The target is a RiboL-PSP-HEPN domain-containing protein from Pseudomonadota.

Target sequence: MNKQQSVSRIHVRYKRFQKEQRDIWESFCLIDFYAPKIKDAIKDDVFPQLTFDRIWNDTPKVVKKDDIYGALHSLSIKGNYRRTLLEAVLTFEDYITDVIQGVYLDIPHKLAASGKDDSTSNTQKIIKLILDSEDKSEIVERLVEEKIRGIFYGNPLDVFESDKAKLELGDYFKSNHQDEMKIIKKAIAIRNIVAHNNGKIDRKYIREADKNASLGTKVVIEREFLKDVVYALSLVAAHTARLVVEKIYKETPSGKLGQAIKAFNRKS

Starting nanobody binder, numbered sequentially rather than by an antibody scheme: QLQLVESGGGLVQAGGSLRLSCTASGGANAMGWFRQGPGKEREFVAYIFVIEGNIYYADSVKGRFTISRDNAKNTLYLQMNSLKSEDTAVYYCAALSYDFKIRRVWGKGTRVTVSS

A model of the two together, with the target as the first chain:
């Protein structure tokens, strides 16, 4: 009964993640298809005059045709790609965080088992807060989130290849999905330089993600690579939930999760 | 919308025993008992993490109180032995549930009075 609630929560969360990733990819495809066509047609006066609401004054900005052309070009070759990658990685990390948080509430000793120095202290703090007569639920949530964020900040692949979050993943991803792990590692490295360095390649990126990249140039995200990223994130999300449901809760994946696992297995 | 319903409170003489029950309307990640004595703040008594089965007791009740759970009935029990006048309180069932946000849920409470 209680493990059935935890398993149901994981299935609901996976279904939401699947919809989020589908919406992200479809939005990319719509923009990728229409933005160049609108750009090419802009000179024909087919479209209404565009105005922007300005953040800093009350007068809308009428947008010139040349500015529209330039914005659509930039969107087509850069903006759509960057936003899609950022959002895909972010929604994946939020999904994994939610899965881990539920497991740690059910099995607090798994928090203790992750990492050496933090594990005992964090678990004792969590237990004490749960046992407090005052409702400390928000503090519990924050402490677990901080632990999970620390795990991702280091080497995010440790969650999947070394089971750093103690999800009973074993060596499944290391043994069976090495290509997807490499894709996700590179996607996260690109997300980091896009978010923090305006897409300019730095020495860390060369060392960890692409040895052949040119220092100081802006990263290029290829369409096939972006498709591979969304696929890899979706595959890892599904198998993470499967392993948690099977190994921790001793149940069988069903619904959208079960269907996704079967679909991924047929492609292997 | 998890709901908790306590029962089993009453009047008992010091040294006696009493068993409290708490039935949950749905699943909880952890469940336990708190109590509030006259003029006192609510305090922790006993807790069980449902999946792992780990149990925690307040020092004041160790060896005298036993928490247990019937999974089939979704019911939490507190067996209270060697009762003392200090154990007089309203006993509250509490649960933690997680539905993408951790929530503490309380029952209405059941009164235990230990005479003498």

None of these binders has been made or tested, and all structures and outcomes are computed predictions.

Is the variant with F100G and K101T predicted to bind the target more strongly than the starting binder?

Prediction: No, it appears to bind far more weakly. The binder's F100 rests against target R9, V12 and R13, while its K101 grazes target E141. The variant has no reliable placement, perhaps because glycine removes that packing and loosens the loop. The start remains the running best.

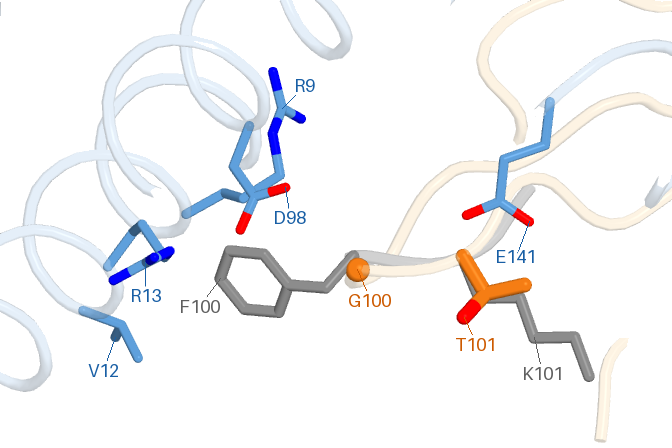
F100G and K101T near target R9, V12, R13 and E141, with old side chains gray, new ones orange and target residues blue. Here and below, any dashes link polar atoms that lie close in one sampled model; a bond that most other predictions lack is treated as absent in the text.

Would V50F with L96F be a step backward for this binder?

Prediction: No, a predicted step forward, and the pair enters the running best. F50 adds target M1 to an existing contact with N2, and F96 reaches target L105 as well as I130. The larger rings may bury more hydrophobic surface, though neither can be credited alone.

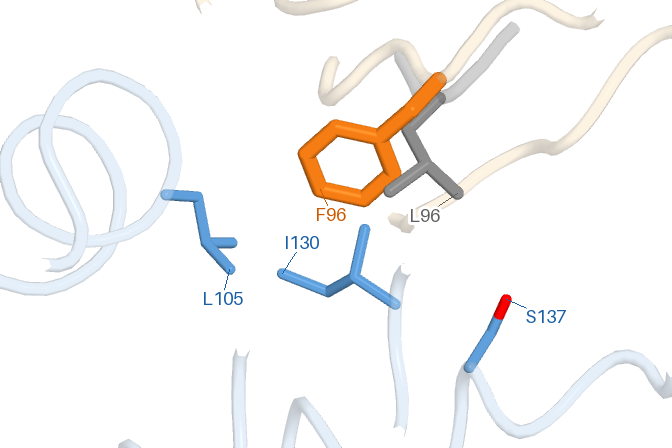
L96F beside target L105, I130 and S137.

How would G26Y with R104Q affect complex formation?

Prediction: It is expected to be strongly disfavoured. Y26 gains only a glancing contact with target Q5. Binder position 104 trades a hydrogen bond to the target's D132 backbone for one to K136, and binder F34 loses target L131, D132 and S133. Releasing that patch may explain the decline.

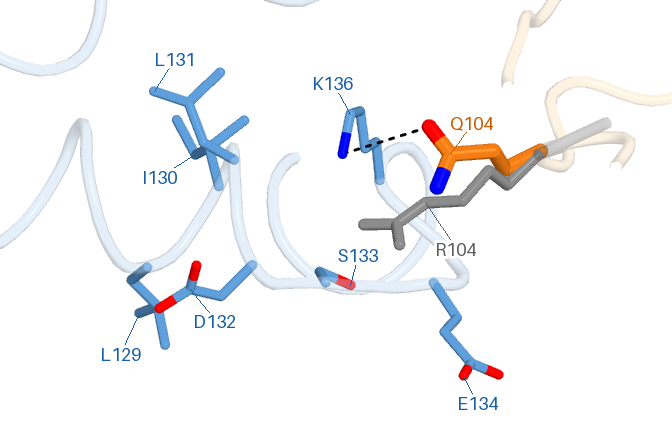
R104Q near target L131, D132, S133 and K136.

Should G27H with F50H be considered a predicted gain-of-binding variant?

Prediction: No, its computed binding falls steeply. Binder G27 skims target M1 and Q5, and binder F50 lies against target M1 and N2. With the histidines, no dependable arrangement emerges. Crowding at 27 or greater polarity at 50 could be responsible.

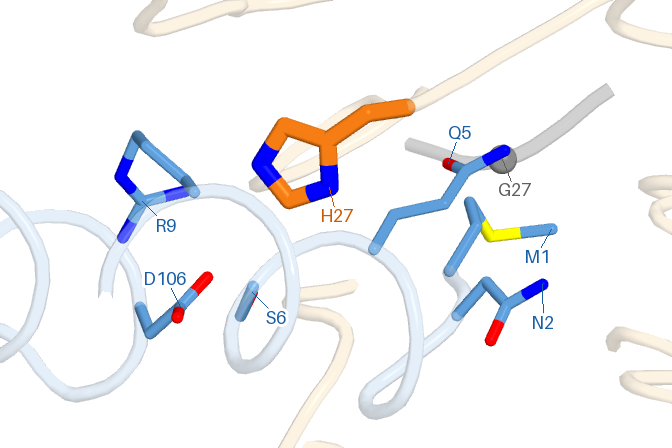
G27H near target M1, N2 and Q5.

Is the variant with E52T and F100Y predicted to bind more strongly?

Prediction: No, it appears much weaker. Binder E52 touches target I107 and hydrogen-bonds to H109, which shorter threonine may not reach. Tyrosine adds a hydroxyl where binder F100 meets target R9 and R13. The new complex is too uncertain to show which matters.

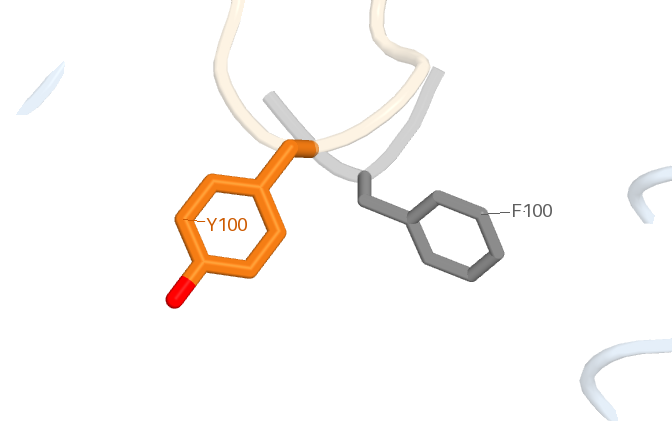
F100Y, with the previous binder overlaid on the new pose.

Would G27E with F96H set this binder back?

Prediction: Yes, modelled binding worsens greatly. Histidine puts a polar ring where F96 meets the target's hydrophobic L105 and I130, and glutamate replaces a flexible glycine near target M1 and Q5. Either might explain why the binder finds no convincing position.

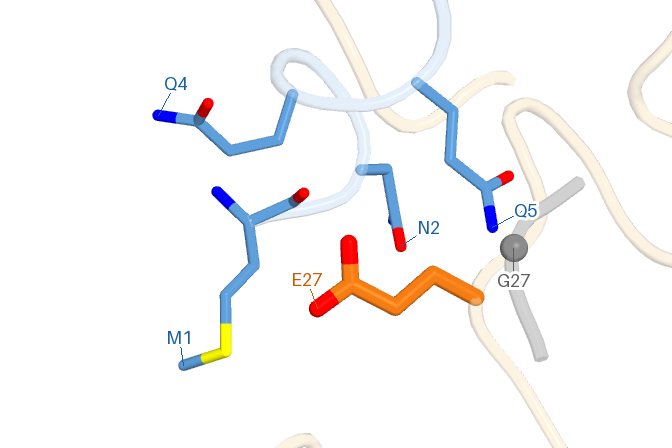
G27E near target M1, N2, Q4 and Q5.

What would F96V with F100M do to complex formation?

Prediction: It is computed to be heavily disfavoured. The binder gives up one ring against target L105 and I130 and another against target R9 and R13, leaving its placement unresolved. Valine may be too short, and methionine may substitute poorly for a flat aromatic face.

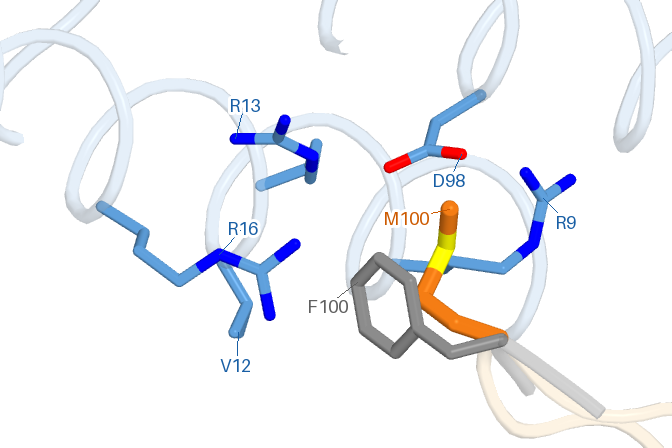
F100M near target R9, V12, R13 and R16.

Should I51D with N54Y count as a predicted gain in binding?

Prediction: No, a large loss is expected. Binder I51 nestles among target K3, D106, I107 and Y249, while binder N54 only brushes target I107 and H109. The new contacts cannot be trusted, but aspartate would plausibly sacrifice nonpolar packing and repel target D106.

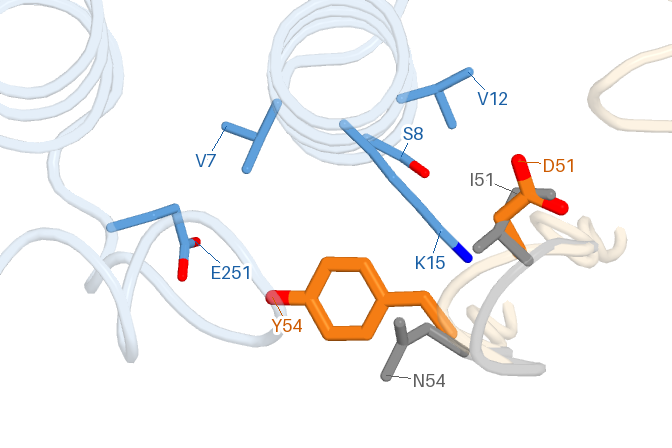
I51D and N54Y near target V7, S8, V12, K15 and E251, with the previous binder overlaid on the new pose.

Is the variant with Y56V and K101S predicted to hold the target more tightly?

Prediction: No, its hold appears far weaker. Binder Y56 leans on target I127, and binder K101 lightly touches target E141. Shortening both leaves no credible docking, possibly through lost reach at 56 or lost charge attraction at 101.

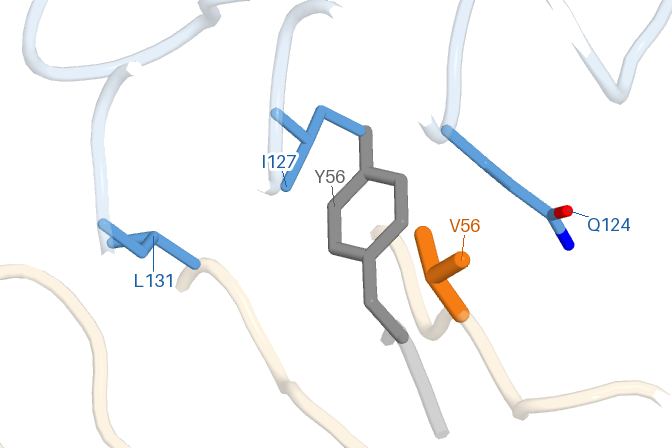
Y56V beside target Q124, I127 and L131.

Would Y56Q with F100I be a step backward?

Prediction: Yes, predicted binding worsens sharply. The replacements remove the ring at 56 from target I127 and the ring at 100 from target R9 and R13, and no well-defined complex results. Polar glutamine and branched isoleucine may cover those surfaces poorly.

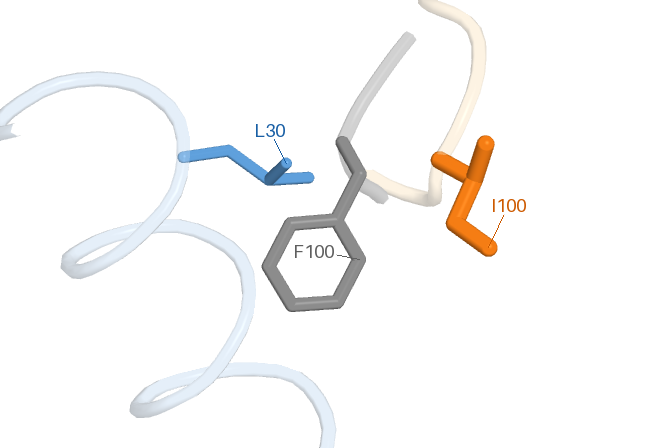
F100I near target L30, with the previous binder overlaid on the new pose.

How would complex formation respond to I102K with R104K?

Prediction: It is expected to be strongly disfavoured. Binder I102 sits among target L105, S137, V140 and E141, while binder R104 hydrogen-bonds to the target's D132 backbone. The variant cannot be placed reliably. Burying a charge at 102 may be costly, and lysine at 104 may not reproduce arginine's bonding geometry.

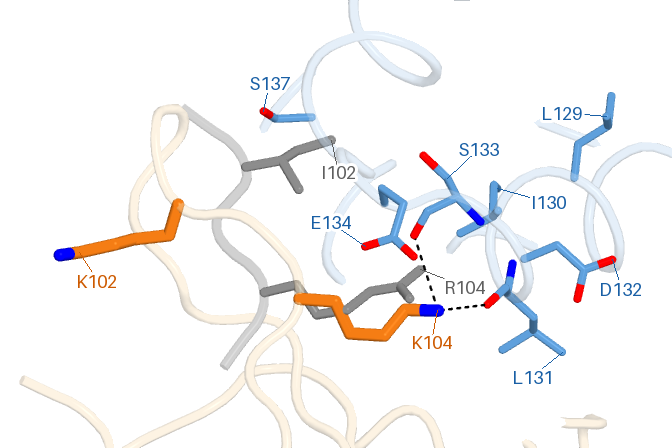
R104K and I102K near target I130, L131, D132 and S137.

Should F49M with Y56A be considered a predicted gain-of-binding variant?

Prediction: Yes, it gains computed binding and becomes the running best. Where F49 meets target P108 and I130, M49 meets D106, P108 and I127. Binder position 56 shifts from target I127 to Q124, and the binder's F44 and Y47 pick up target K128 and Q124, respectively. Some contacts with target S133 disappear, but trimming both rings may let the surfaces settle together more comfortably.

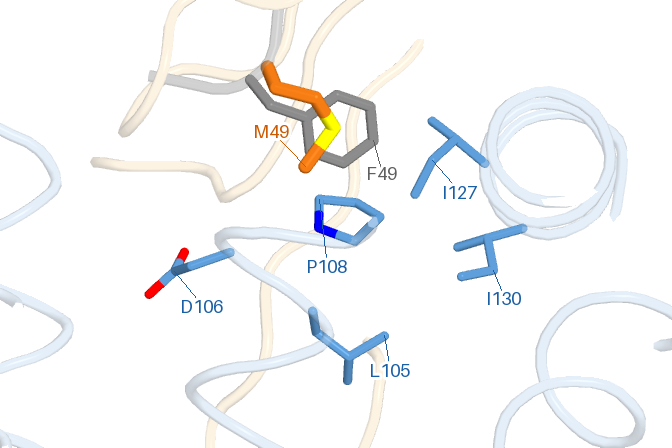
F49M beside target D106, P108, I127 and I130.

Is the variant with M49F and N54E predicted to bind more strongly?

Prediction: No, it appears to bind far more weakly. F49 contacts target P108, I127, I130 and L131 but loses D106, while E54 newly meets target H109. These contacts alone do not explain the drop. Changes elsewhere may contribute: binder E52 approaches the like-charged target E168, and binder N29 loses its hydrogen bond to the target's L105 backbone.

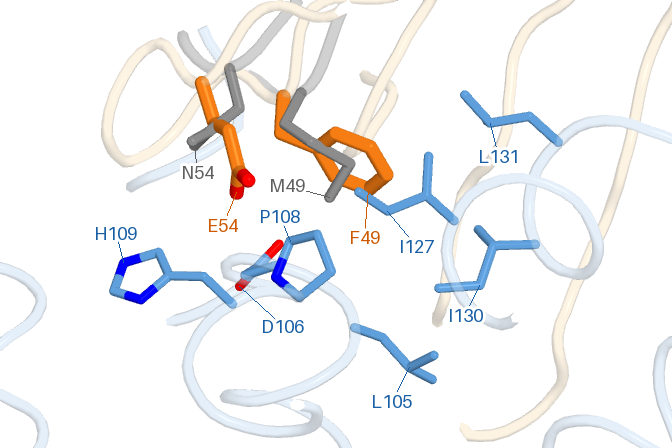
M49F and N54E near target P108, H109, I127, I130 and L131.

Would M49F with I102R be a setback?

Prediction: Yes, modelled binding deteriorates badly. A rigid ring replaces the methionine lying against target D106, P108 and I127, and a charge replaces the isoleucine against target L105, I130 and E141. Either could disturb the fit, and the binder's position becomes uncertain.

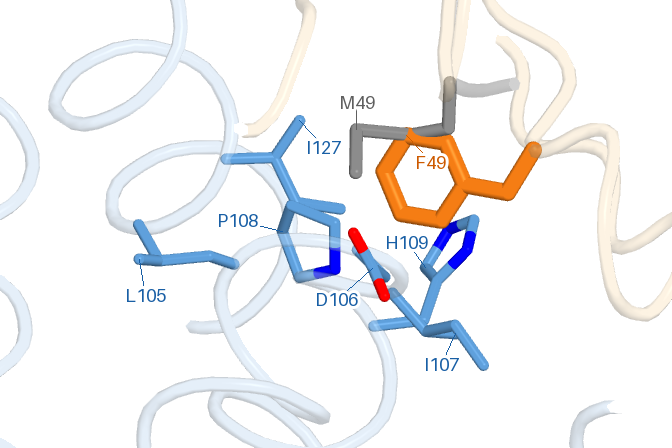
M49F near target D106, P108 and I127.

What effect would G27L with Y47I have on complex formation?

Prediction: It is computed to be greatly disfavoured. Binder Y47 spans target Q124, I127, K128 and L131, a helical surface that isoleucine probably cannot cover. Leucine also adds bulk where binder G27 skirts target N2 and Q5. No trustworthy arrangement emerges.

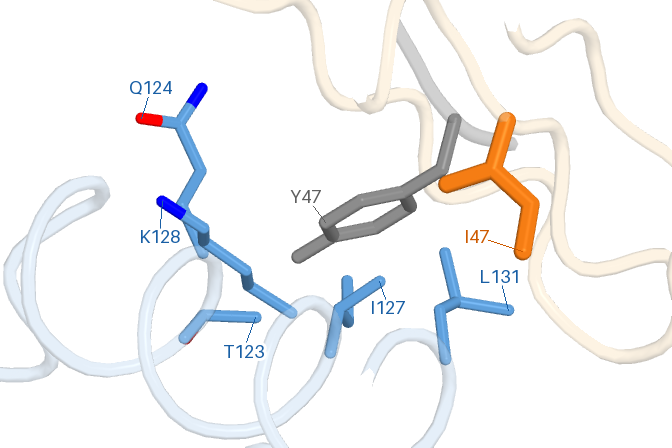
Y47I near target Q124, I127, K128 and L131.

Should F50V with N54E count as a predicted gain in binding?

Prediction: Yes, a gain is expected, and both replacements join the running best. The restored V50 keeps the contact with target N2, so a ring seems unnecessary there. Binder N54 has no steady partner, whereas E54 brushes target P108, H109 and T123. Such light contacts do not clearly explain the gain. Since N54E fares badly alongside M49F, the accompanying replacement evidently matters.

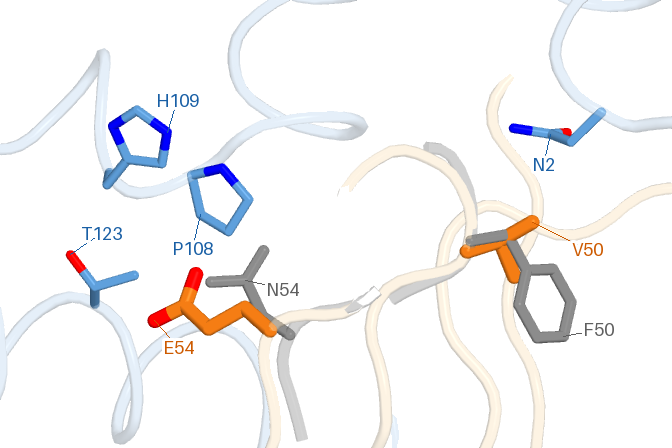
F50V and N54E near target N2, P108, H109 and T123.

Is the variant with F100D and R104H predicted to bind more strongly?

Prediction: No, it appears far weaker. Aspartate might seem a natural partner for target R9 and R13, but it lacks the broad face that F100 lays against them. Histidine may also fall short of target L131, D132 and S133, which binder R104 reaches. The variant settles into no reliable position.

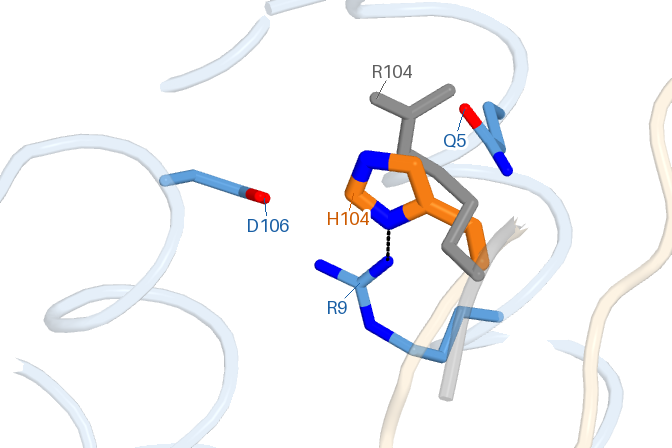
R104H near target Q5, R9 and D106, with the previous binder overlaid on the new pose.

The best design overall carries F49M, N54E, Y56A and L96F, with position 50 back at valine. It ranks far above the start, and its interface is predicted with confidence.

Final sequence: QLQLVESGGGLVQAGGSLRLSCTASGGANAMGWFRQGPGKEREFVAYIMVIEGEIAYADSVKGRFTISRDNAKNTLYLQMNSLKSEDTAVYYCAAFSYDFKIRRVWGKGTRVTVSS

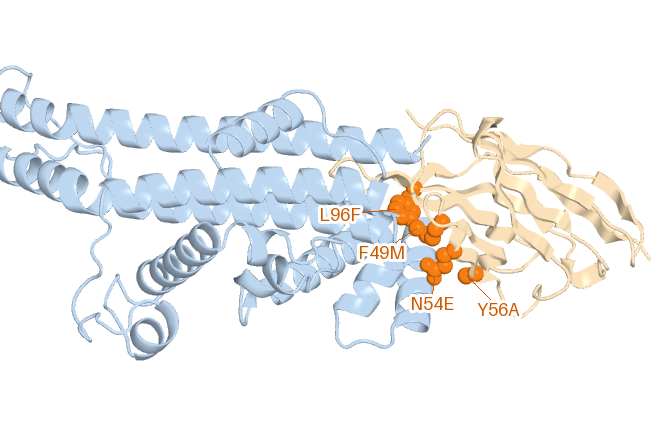
The whole final complex, with the target pale blue, the binder pale orange and side chains that differ from the start as orange spheres.

The predictions favour a binder that covers the target's hydrophobic L105, I127, I130 and L131, using aromatic Y47, F96 and Y98 and aliphatic I102. Binder I51 supplies nonpolar packing by target I107, and binder F100 lays a ring against target R9 and R13. Flexible M49 paired with small A56 is preferred to two rings, and valine suffices at 50 alongside E54.

Polar contacts complete the modelled interface. The binder's N29 and E52 hydrogen-bond to target D106 and H109, respectively, its R42 and K101 form salt bridges with target D132 and E141, and its long R104 lies along target L131 to S133.

Because every step changes two residues, the cautions about single positions are inferences. The predictions argue against replacing binder F100 or R104, enlarging G27, shrinking Y47, putting a small or polar side chain at 96, restoring F49 alongside A56, or introducing a charge at 51 or 102.